The target is a plant peptidylprolyl isomerase from Pentapetalae, possibly a single domain of it: MLRRRKRYYELKIGGGDTPRRGDLIVIDIMGKVESTGEVFVNTFEGEKKSLALVIGSRPYSKGLCEGIEYVLKTMKAGGKRKVIVPPELGFRENGADLGSGVQIPPHATLEYIVQVDKVSIAPA

The starting design is an antibody Fv, numbered sequentially along each chain: VH: DVQLQESGPSLVKPSQTLSLTCSVTGDSITKDGWSWIRKFPGNRLEYMGFVNSDGNPTYNPSLKSRISITRDTSKNQYYLDLNSVTTEDTATYYCANKDLDYWGQGTLVTVSA VL: DIVLTQSPATLSVTPGNSVSLSCRASQSISGFIHWYQQKSHESPRLLIKYNEPSNSGIPSRFSGSGSGTDFTLSINSVETEDFGMYFCQQDLYYPTTFGGGTKLEIK

The predicted pose of the binder on its target:
Amino acid sequence: MLRRRKRYYELKIGGGDTPRRGDLIVIDIMGKVESTGEVFVNTFEGEKKSLALVIGSRPYSKGLCEGIEYVLKTMKAGGKRKVIVPPELGFRENGADLGSGVQIPPHATLEYIVQVDKVSIAPA
Amino acid sequence: DVQLQESGPSLVKPSQTLSLTCSVTGDSITKDGWSWIRKFPGNRLEYMGFVNSDGNPTYNPSLKSRISITRDTSKNQYYLDLNSVTTEDTATYYCANKDLDYWGQGTLVTVSA
Amino acid sequence: DIVLTQSPATLSVTPGNSVSLSCRASQSISGFIHWYQQKSHESPRLLIKYNEPSNSGIPSRFSGSGSGTDFTLSINSVETEDFGMYFCQQDLYYPTTFGGGTKLEIK
Repeated sequence: MLRRRKRYYELKIGGGDTPRRGDLIVIDIMGKVESTGEVFVNTFEGEKKSLALVIGSRPYSKGLCEGIEYVLKTMKAGGKRKVIVPPELGFRENGADLGSGVQIPPHATLEYIVQVDKVSIAPA
Repeated sequence: DVQLQESGPSLVKPSQTLSLTCSVTGDSITKDGWSWIRKFPGNRLEYMGFVNSDGNPTYNPSLKSRISITRDTSKNQYYLDLNSVTTEDTATYYCANKDLDYWGQGTLVTVSA
Repeated sequence: DIVLTQSPATLSVTPGNSVSLSCRASQSISGFIHWYQQKSHESPRLLIKYNEPSNSGIPSRFSGSGSGTDFTLSINSVETEDFGMYFCQQDLYYPTTFGGGTKLEIK
């Protein structure tokens, strides 16, 4: 019943340290629903507003989810990955409404392309 | 290494169903998604659709309800059925994994009366 | 559907020279572009995905660049085994679509 798919594919390996809980990272990300191809977030386009997030912080916004954060913890600055998120690590049976007519359906498998632009180590 | 091989008829009459098989060796088809792509005379490529690792298909809307992509995990094969073909469906048909890293050799299917 | 226009349709080159192949999208595809090589009687071979080499076996003379709507495949010092068809593919919007191809041939 529960089979773990490969969660990510390495497109480019970065350098430096991976982020720890509490670190700030800056990313560019595209996310889409696997079954429909509907893009629900894309920071590579438009005004190019990279996202900043603190590892371990909740709630998630902008279509981010537990599954993508799990992968981000193992990435380095300059790294780029394709990430596949199963529904149990995404938005589960409820899906999500992201506003402006953008919705993630229930039970969706999600595909992301993510690039870590910066990893900033939190002060002790 | 993953290898893919298309098989099926090379000639199909108009209004019939075009049916192709892709045999996959080197790994289980349950670990990836699997696509069909075709190349028309004149070098135009068209992505037809895929079946995902759970066995659920997604199709190019241009093929509407004419297309079916299915699989048999016990034989490690997946299939294309294209209904109601016309001469405009004459093409070389390729099987490939979902992200198009691995391609079969391709099989030419001619639709002619 | 997103239309990808490749130019030139045919490019004649003497081995050892460098070339650039163009792919233009009908709307922005950010950088979600892939490049394939297809030699006569062979299946397509994925060279470049997301402007990065698809694997470590891709010769370093191949590189992809561009963003938005304008993309380039560069081949530095073309070798005789490089002659054939080259296709671009966008992978941002469903359905994924391909360009019409550029034929690279010996001068």

Every structure and binding outcome here comes from prediction, and none from measurement.

In the starting model, light-chain Phe32 lies against target Met30, Phe44 and Ile113, while light-chain Leu92 meets Met30 and light-chain Tyr50 covers target Leu11 and Ile113. Light-chain Asp91 forms a salt bridge with target Lys32, and light-chain Ser30 hydrogen-bonds to target Asn42 and Glu45.

The heavy chain faces mixed charges. Heavy-chain Phe50 rests on target Glu34, heavy-chain Asp99 pairs with target Lys82, and heavy-chain Lys98 pairs with target Glu111 while sitting near the like charge of Lys82. Each variant is built on, and compared with, the best design so far, called the working design.

## Variant 1

Heavy-chain K31D, in CDR-H1, is predicted to improve binding. The lysine has no lasting target contact, whereas the aspartate lies against target Arg4. Removing a positive charge beside this arginine-rich stretch plausibly eases repulsion. The swap enters the working design.

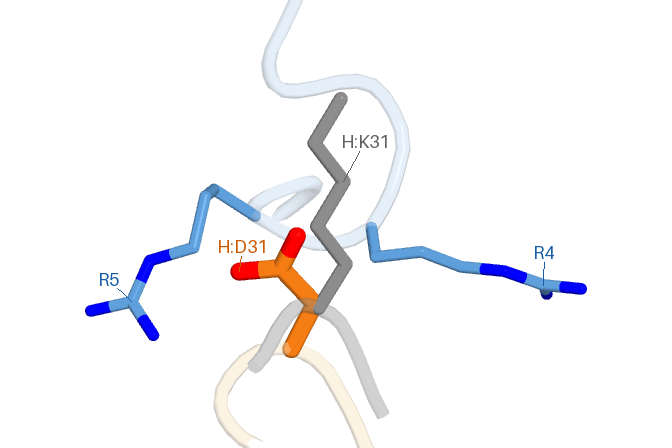
Heavy-chain K31D beside target Arg4 and Arg5, with the old side chain gray, the new one orange and target residues blue. These views use one predicted model apiece and draw its polar contacts as dashes; a bond that most other predictions lack is treated as absent in the text.

## Variant 2

With heavy-chain T58V, in CDR-H2, predicted binding is essentially unchanged. Valine trades threonine's hydrogen bond to the backbone of target Ser35 for packing against that residue, suggesting that the hydroxyl is dispensable. Elsewhere, heavy-chain Ser53 gains a hydrogen bond to target Arg5, and heavy-chain Asp31 leaves target Arg4. The swap is not adopted.

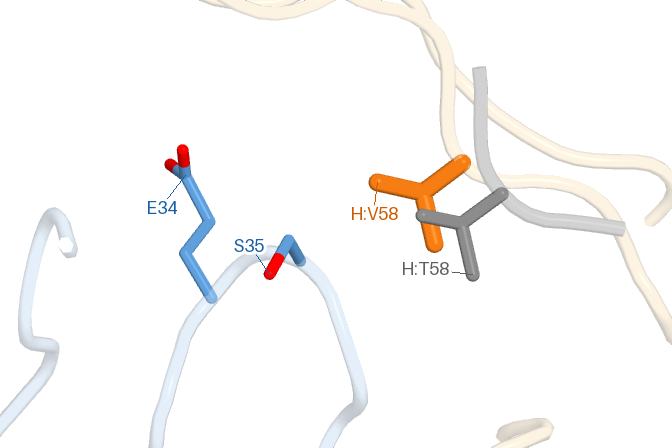
Heavy-chain T58V with target Glu34 and Ser35.

## Variant 3

Heavy-chain D32S and light-chain D91T together are predicted to destabilize the complex severely. Heavy-chain position 32 has no stable target partner either way. In CDR-L3, Thr91 keeps the backbone hydrogen bond to target Lys32 but cannot replace the salt bridge.

Light-chain Leu92 also loses its hydrogen bond to Lys32, and heavy-chain Asp31 and Asn52 lose hold of target Arg4 and Glu34, respectively. Disruption around Lys32 is a likely cause, though the swaps are not tested apart. Both are dropped.

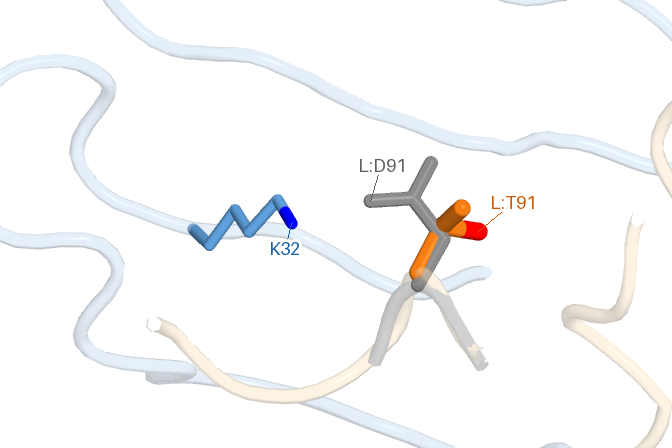
Light-chain D91T with target Lys32.

## Variant 4

Combining heavy-chain G26Q and D54Y with light-chain F32N and L92W makes the modelled interface deteriorate sharply. The antibody cannot be placed reliably, so its new contacts are unknown. Beforehand, heavy-chain Gly26 has no steady partner and Asp54 only grazes target Thr109, while both light-chain residues pack against target Met30. Putting a polar group and a bulkier ring at that hydrophobic patch may spoil the fit. Nothing is kept.

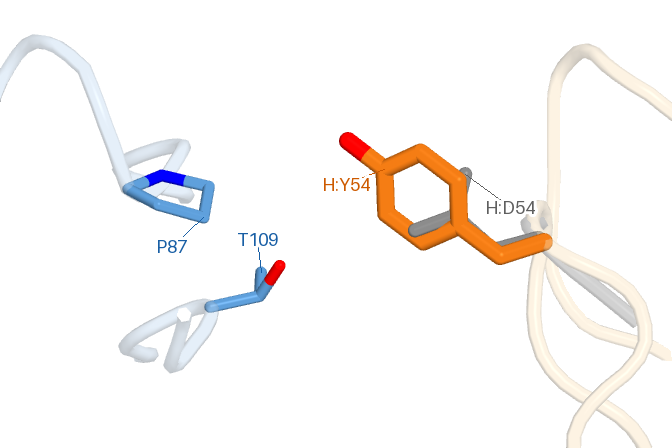
Heavy-chain D54Y, laid onto the earlier design's pose, with target Pro87 and Thr109.

## Variant 5

Heavy-chain D31Q leaves expected affinity about where it was. Packing against target Arg4 gives way to a hydrogen bond with the backbone of target Arg5, a residue that heavy-chain Ser53 now also hydrogen-bonds to. Since a neutral amide serves as well as an acid, the earlier gain probably owes more to removing lysine than to adding negative charge. Asp31 stays.

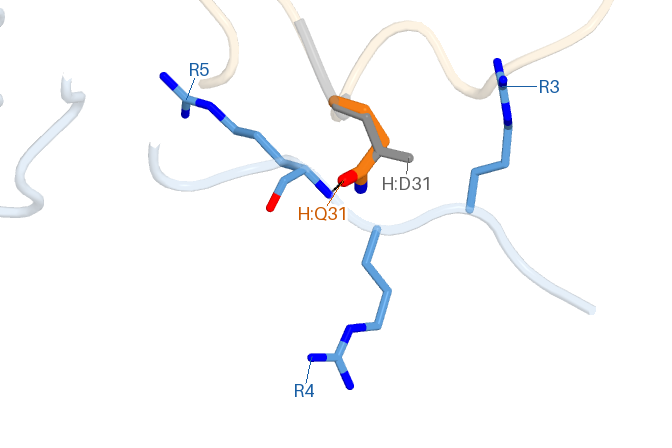
Heavy-chain D31Q with target Arg3, Arg4 and Arg5.

## Variant 6

The heavy-chain pair D54V and D99E is predicted to stabilize the complex. Val54 gives up a marginal contact with target Thr109. In CDR-H3, Glu99 preserves the salt bridge to target Lys82 and, being one methylene longer, also packs against Lys82 and target Tyr9. That reach is the more visible explanation, although removing Asp54 may contribute. Both swaps carry forward.

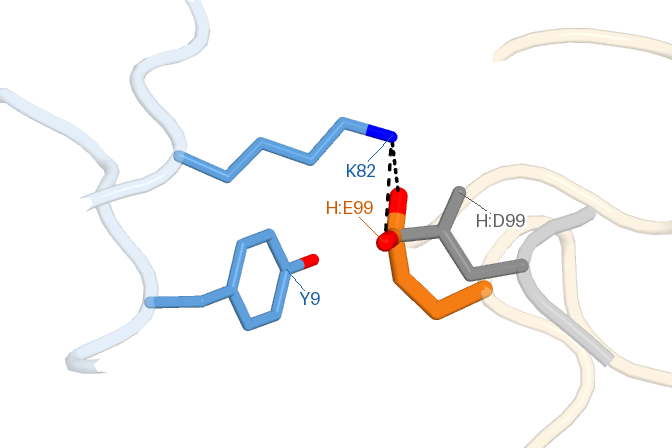
Heavy-chain D99E with target Tyr9 and Lys82.

## Variant 7

Heavy-chain D31L with E99R is expected to reduce affinity greatly. Asp31 has no persistent contact in the current working design, and leucine merely brushes target Arg5. Arg99 still lies against target Tyr9 but loses both the packing and the salt bridge with target Lys82. Reversing the charge beside that lysine is the likelier source of harm. Neither swap is retained.

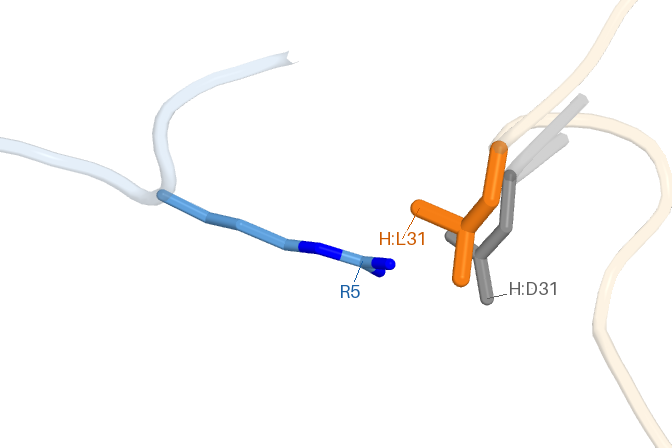
Heavy-chain D31L with target Arg5.

## Variant 8

Heavy-chain F50H and N52R, joined by light-chain S30N and D91Q, are predicted to impair binding severely. No dependable pose emerges. All the replaced residues had roles: heavy-chain Phe50 and Asn52 engage target Glu34, light-chain Ser30 hydrogen-bonds to target Asn42 and Glu45, and light-chain Asp91 pairs with target Lys32. With so much disturbed, no single swap can be blamed, and the working design stands.

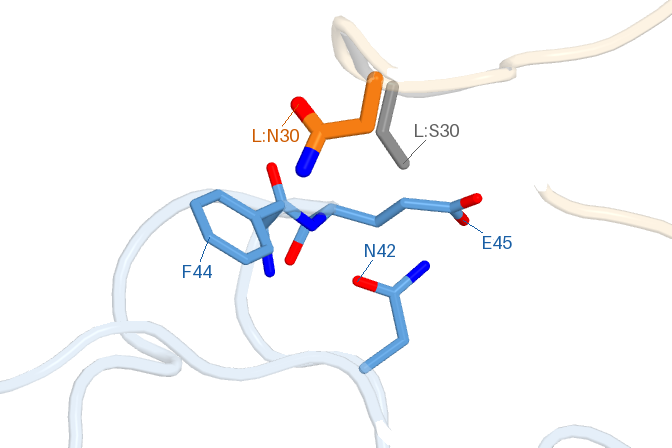
Light-chain S30N, laid onto the earlier design's pose, with target Asn42, Phe44 and Glu45.

## Variant 9

With heavy-chain D31F, S53D and K98E plus light-chain S28N, the modelled interface deteriorates. Previously idle heavy-chain positions find partners, as Phe31 lies along target Arg3 and Arg4 and Asp53 pairs with target Arg5. Light-chain Asn28 loses only a faint contact with target Glu45.

Heavy-chain Glu98 also pairs with Arg5, but it forfeits lysine's salt bridge to target Glu111 and brings negative charge close to both Glu111 and Glu34. That repulsion may outweigh the added contacts. The variant is set aside.

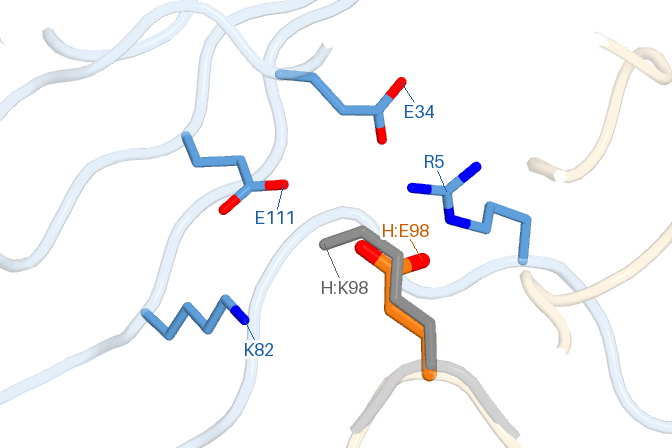
Heavy-chain K98E with target Arg5, Glu34, Lys82 and Glu111.

## Variant 10

Pairing heavy-chain F50Y with light-chain E52Q is expected to reduce affinity. Tyrosine keeps the ring against target Glu34 and adds hydrogen bonding to it, backbone included, but heavy-chain Lys98 stops packing there. In CDR-L2, Gln52 only skims target Leu11 and Lys12, where glutamate rested against Lys12. Losing an acid near that lysine could be the cost, as could rearrangement around Glu34. Both swaps are discarded.

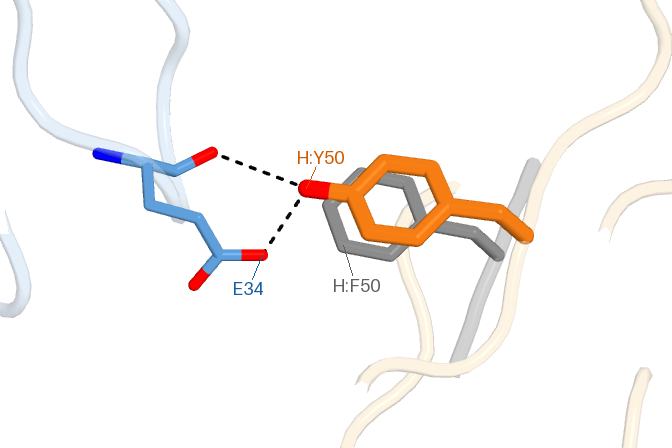
Heavy-chain F50Y with target Glu34.

## Variant 11

Heavy-chain G33R, S53D, T58V and K98R are together expected to enhance affinity. Where glycine made no lasting contact, Arg33 reaches from CDR-H1 to form salt bridges with target Glu34 and Glu111 and to pack against target Ile84. Arg98 gives up lysine's contacts with those glutamates, and both arginines lie near the like charge of target Lys82.

In CDR-H2, Asp53 grazes target Arg4, Val58 maintains packing against target Ser35, and Asn52 gains packing against Glu34. Arg33 looks like the main contributor, but no variant isolates it. All four swaps join the working design.

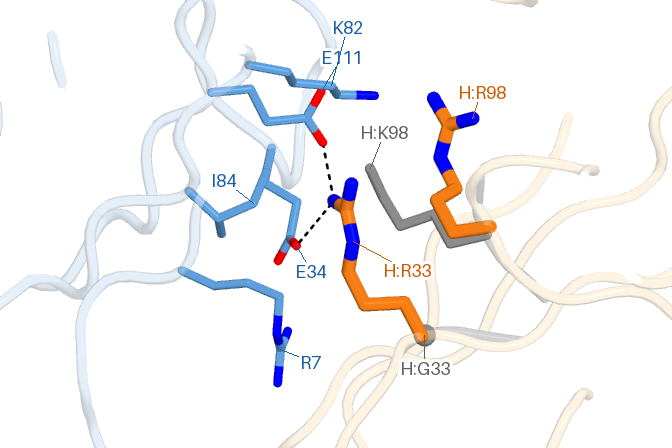
Heavy-chain G33R and K98R with target Arg7, Glu34, Lys82, Ile84 and Glu111.

## Variant 12

Heavy-chain V54E makes no appreciable difference to predicted binding. Valine scarcely reaches target Arg4, and glutamate finds no steady partner. An acid in the general neighbourhood of an arginine apparently adds little unless the two actually pair. Val54 remains.

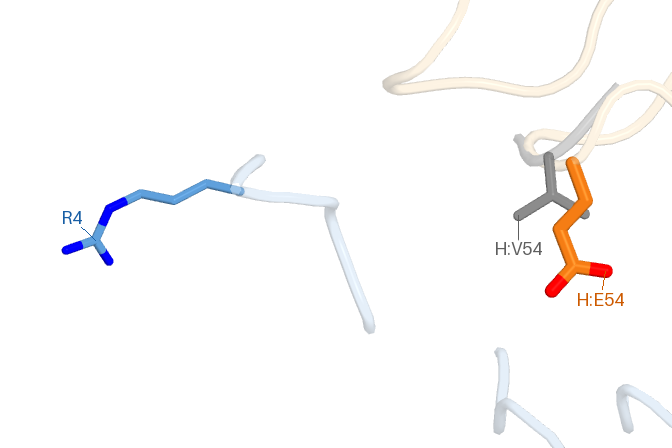
Heavy-chain V54E with target Arg4.

## Variant 13

Heavy-chain R33Q, F50L and D53I with light-chain S30G are predicted to destabilize the complex greatly. The pose is too uncertain for new contacts to be read. Glutamine lacks the charge that paired heavy-chain Arg33 with target Glu34 and Glu111, leucine removes the ring over Glu34, and glycine has no hydroxyl for target Asn42 and Glu45. Any of these could matter more than heavy-chain Asp53's glancing contact with target Arg4. None is adopted.

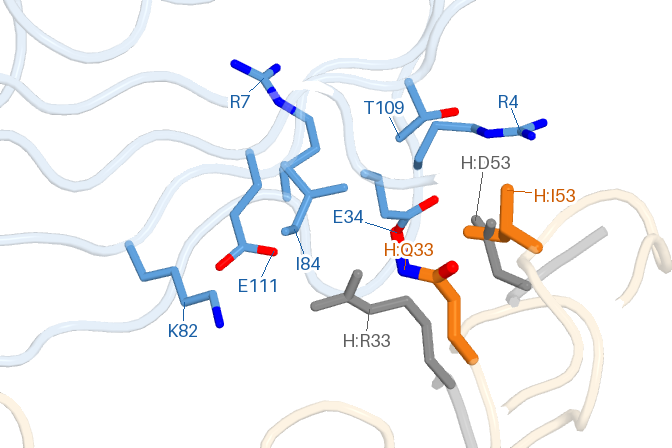
Heavy-chain R33Q and D53I with target residues including Arg4, Glu34, Ile84 and Glu111.

## Variant 14

Under heavy-chain D53T, V54N and E99T and light-chain Y93D, the modelled interface deteriorates badly. The model gives no trustworthy placement. Heavy-chain Asp53 and Val54 were only at the fringe of target Arg4, so suspicion falls on the other swaps. Threonine cannot reproduce heavy-chain Glu99's salt bridge to target Lys82, and aspartate puts a charge where light-chain Tyr93 covered hydrophobic target Val39. The working design is unchanged.

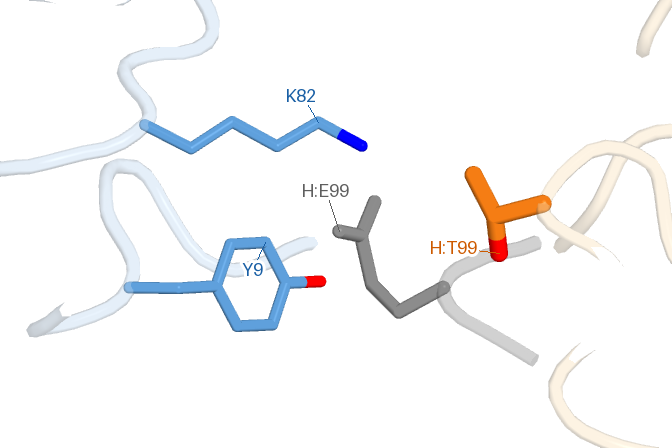
Heavy-chain E99T with target Tyr9 and Lys82.

## Variant 15

Heavy-chain F50H and E99L are predicted to impair binding by a wide margin. Histidine hardly reaches target Glu34, on which phenylalanine rested. Leucine preserves the packing against target Tyr9 and Lys82 without the salt bridge, suggesting that shape alone is insufficient, though F50H may share the blame.

Heavy-chain Arg98 takes over target Ile84 from heavy-chain Arg33 and pairs with target Glu111, which does not make up the loss. Both swaps are rejected.

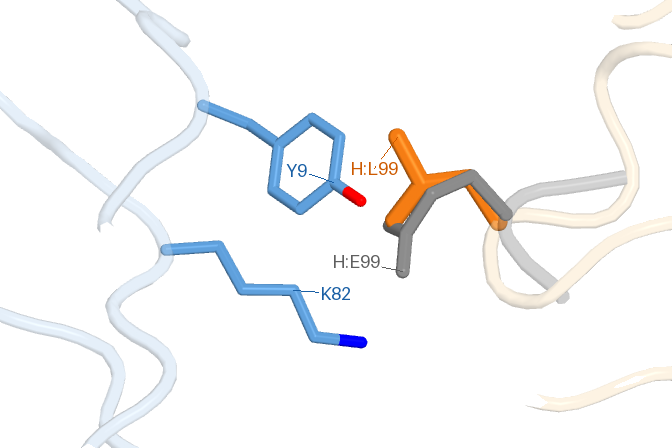
Heavy-chain E99L with target Tyr9 and Lys82.

## Variant 16

After heavy-chain D53L and light-chain Y94L, expected affinity holds roughly level. Heavy-chain Leu53 packs against target Arg7 instead of brushing Arg4. Light-chain Leu94 settles on target Gly37, which tyrosine only skimmed, and light-chain Ser30 gains contact with target Phe44. The extra packing brings no clear benefit, for reasons the contacts do not reveal. Neither swap carries forward.

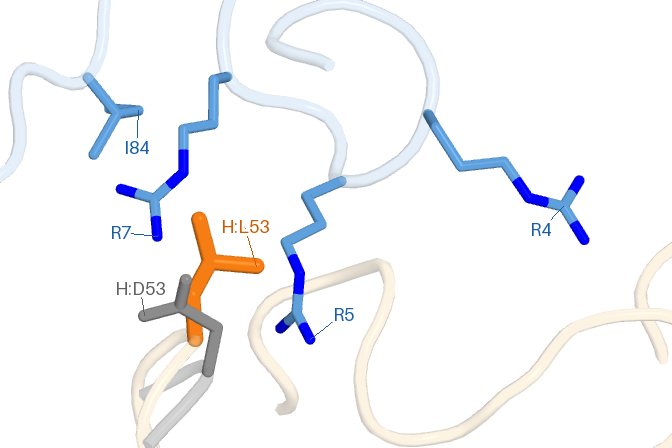
Heavy-chain D53L with target Arg4, Arg5, Arg7 and Ile84.

## Variant 17

Heavy-chain D53S with light-chain D91N is predicted to destabilize the complex. Serine loses a marginal contact with target Arg4, and asparagine retains the backbone hydrogen bond to target Lys32. Light-chain Asp91 shows no salt bridge in this working design, so the contacts explain little. A longer-range attraction to Lys32 may be what is lost. The swaps are not kept.

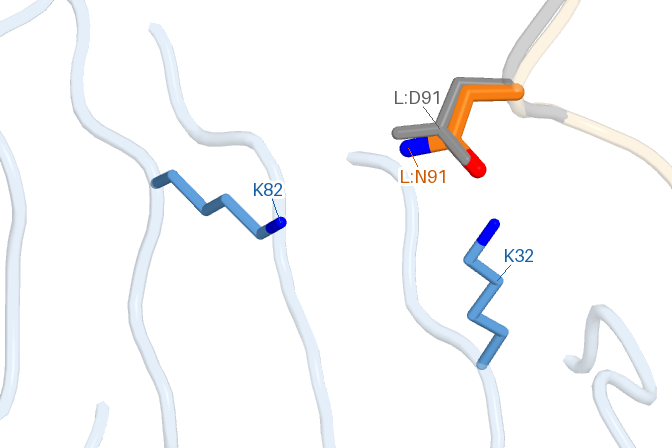
Light-chain D91N with target Lys32 and Lys82.

## The resulting design

The best design overall is variant 11: VH: DVQLQESGPSLVKPSQTLSLTCSVTGDSITDDRWSWIRKFPGNRLEYMGFVNDVGNPVYNPSLKSRISITRDTSKNQYYLDLNSVTTEDTATYYCANRELDYWGQGTLVTVSA VL: DIVLTQSPATLSVTPGNSVSLSCRASQSISGFIHWYQQKSHESPRLLIKYNEPSNSGIPSRFSGSGSGTDFTLSINSVETEDFGMYFCQQDLYYPTTFGGGTKLEIK

It carries heavy-chain K31D, G33R, S53D, D54V, T58V, K98R and D99E with the original light chain. It is predicted to bind far better than the start, and its interface is modelled with confidence.

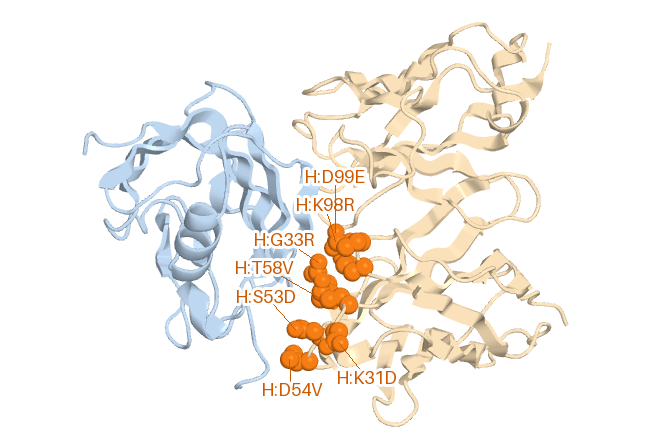
The whole final complex, with the target pale blue, the binder pale orange and side chains that differ from the start as orange spheres.

## What this target wants

The predictions favor a heavy chain that matches the target's mixed charges with long side chains. That means arginine at position 33 for target Glu34, Glu111 and Ile84, and glutamate at 99 for target Lys82 and Tyr9. They also favor keeping heavy-chain Phe50 and Asn52 against Glu34, and a basic residue at heavy-chain 98.

On the light chain, they favor aromatic or aliphatic residues at 32, 50, 92 and 93, covering target Leu11, Met30, Val39, Phe44 and Ile113. Around these belong a small hydroxyl side chain at light-chain 30 for target Asn42 and Glu45, an acid at 91 near target Lys32, and an acid at 52 near target Lys12 and Lys80. Most of these preferences rest on modelled contacts and combined swaps, so individual contributions remain uncertain.

There is more freedom at heavy-chain 31, 53, 54 and 58 and light-chain 94, each of which accepts an alternative with little predicted change. The predictions argue against lysine at heavy-chain 31, an acid at heavy-chain 98, removing the acid from heavy-chain 99 or light-chain 91, and replacing several established contact residues at once.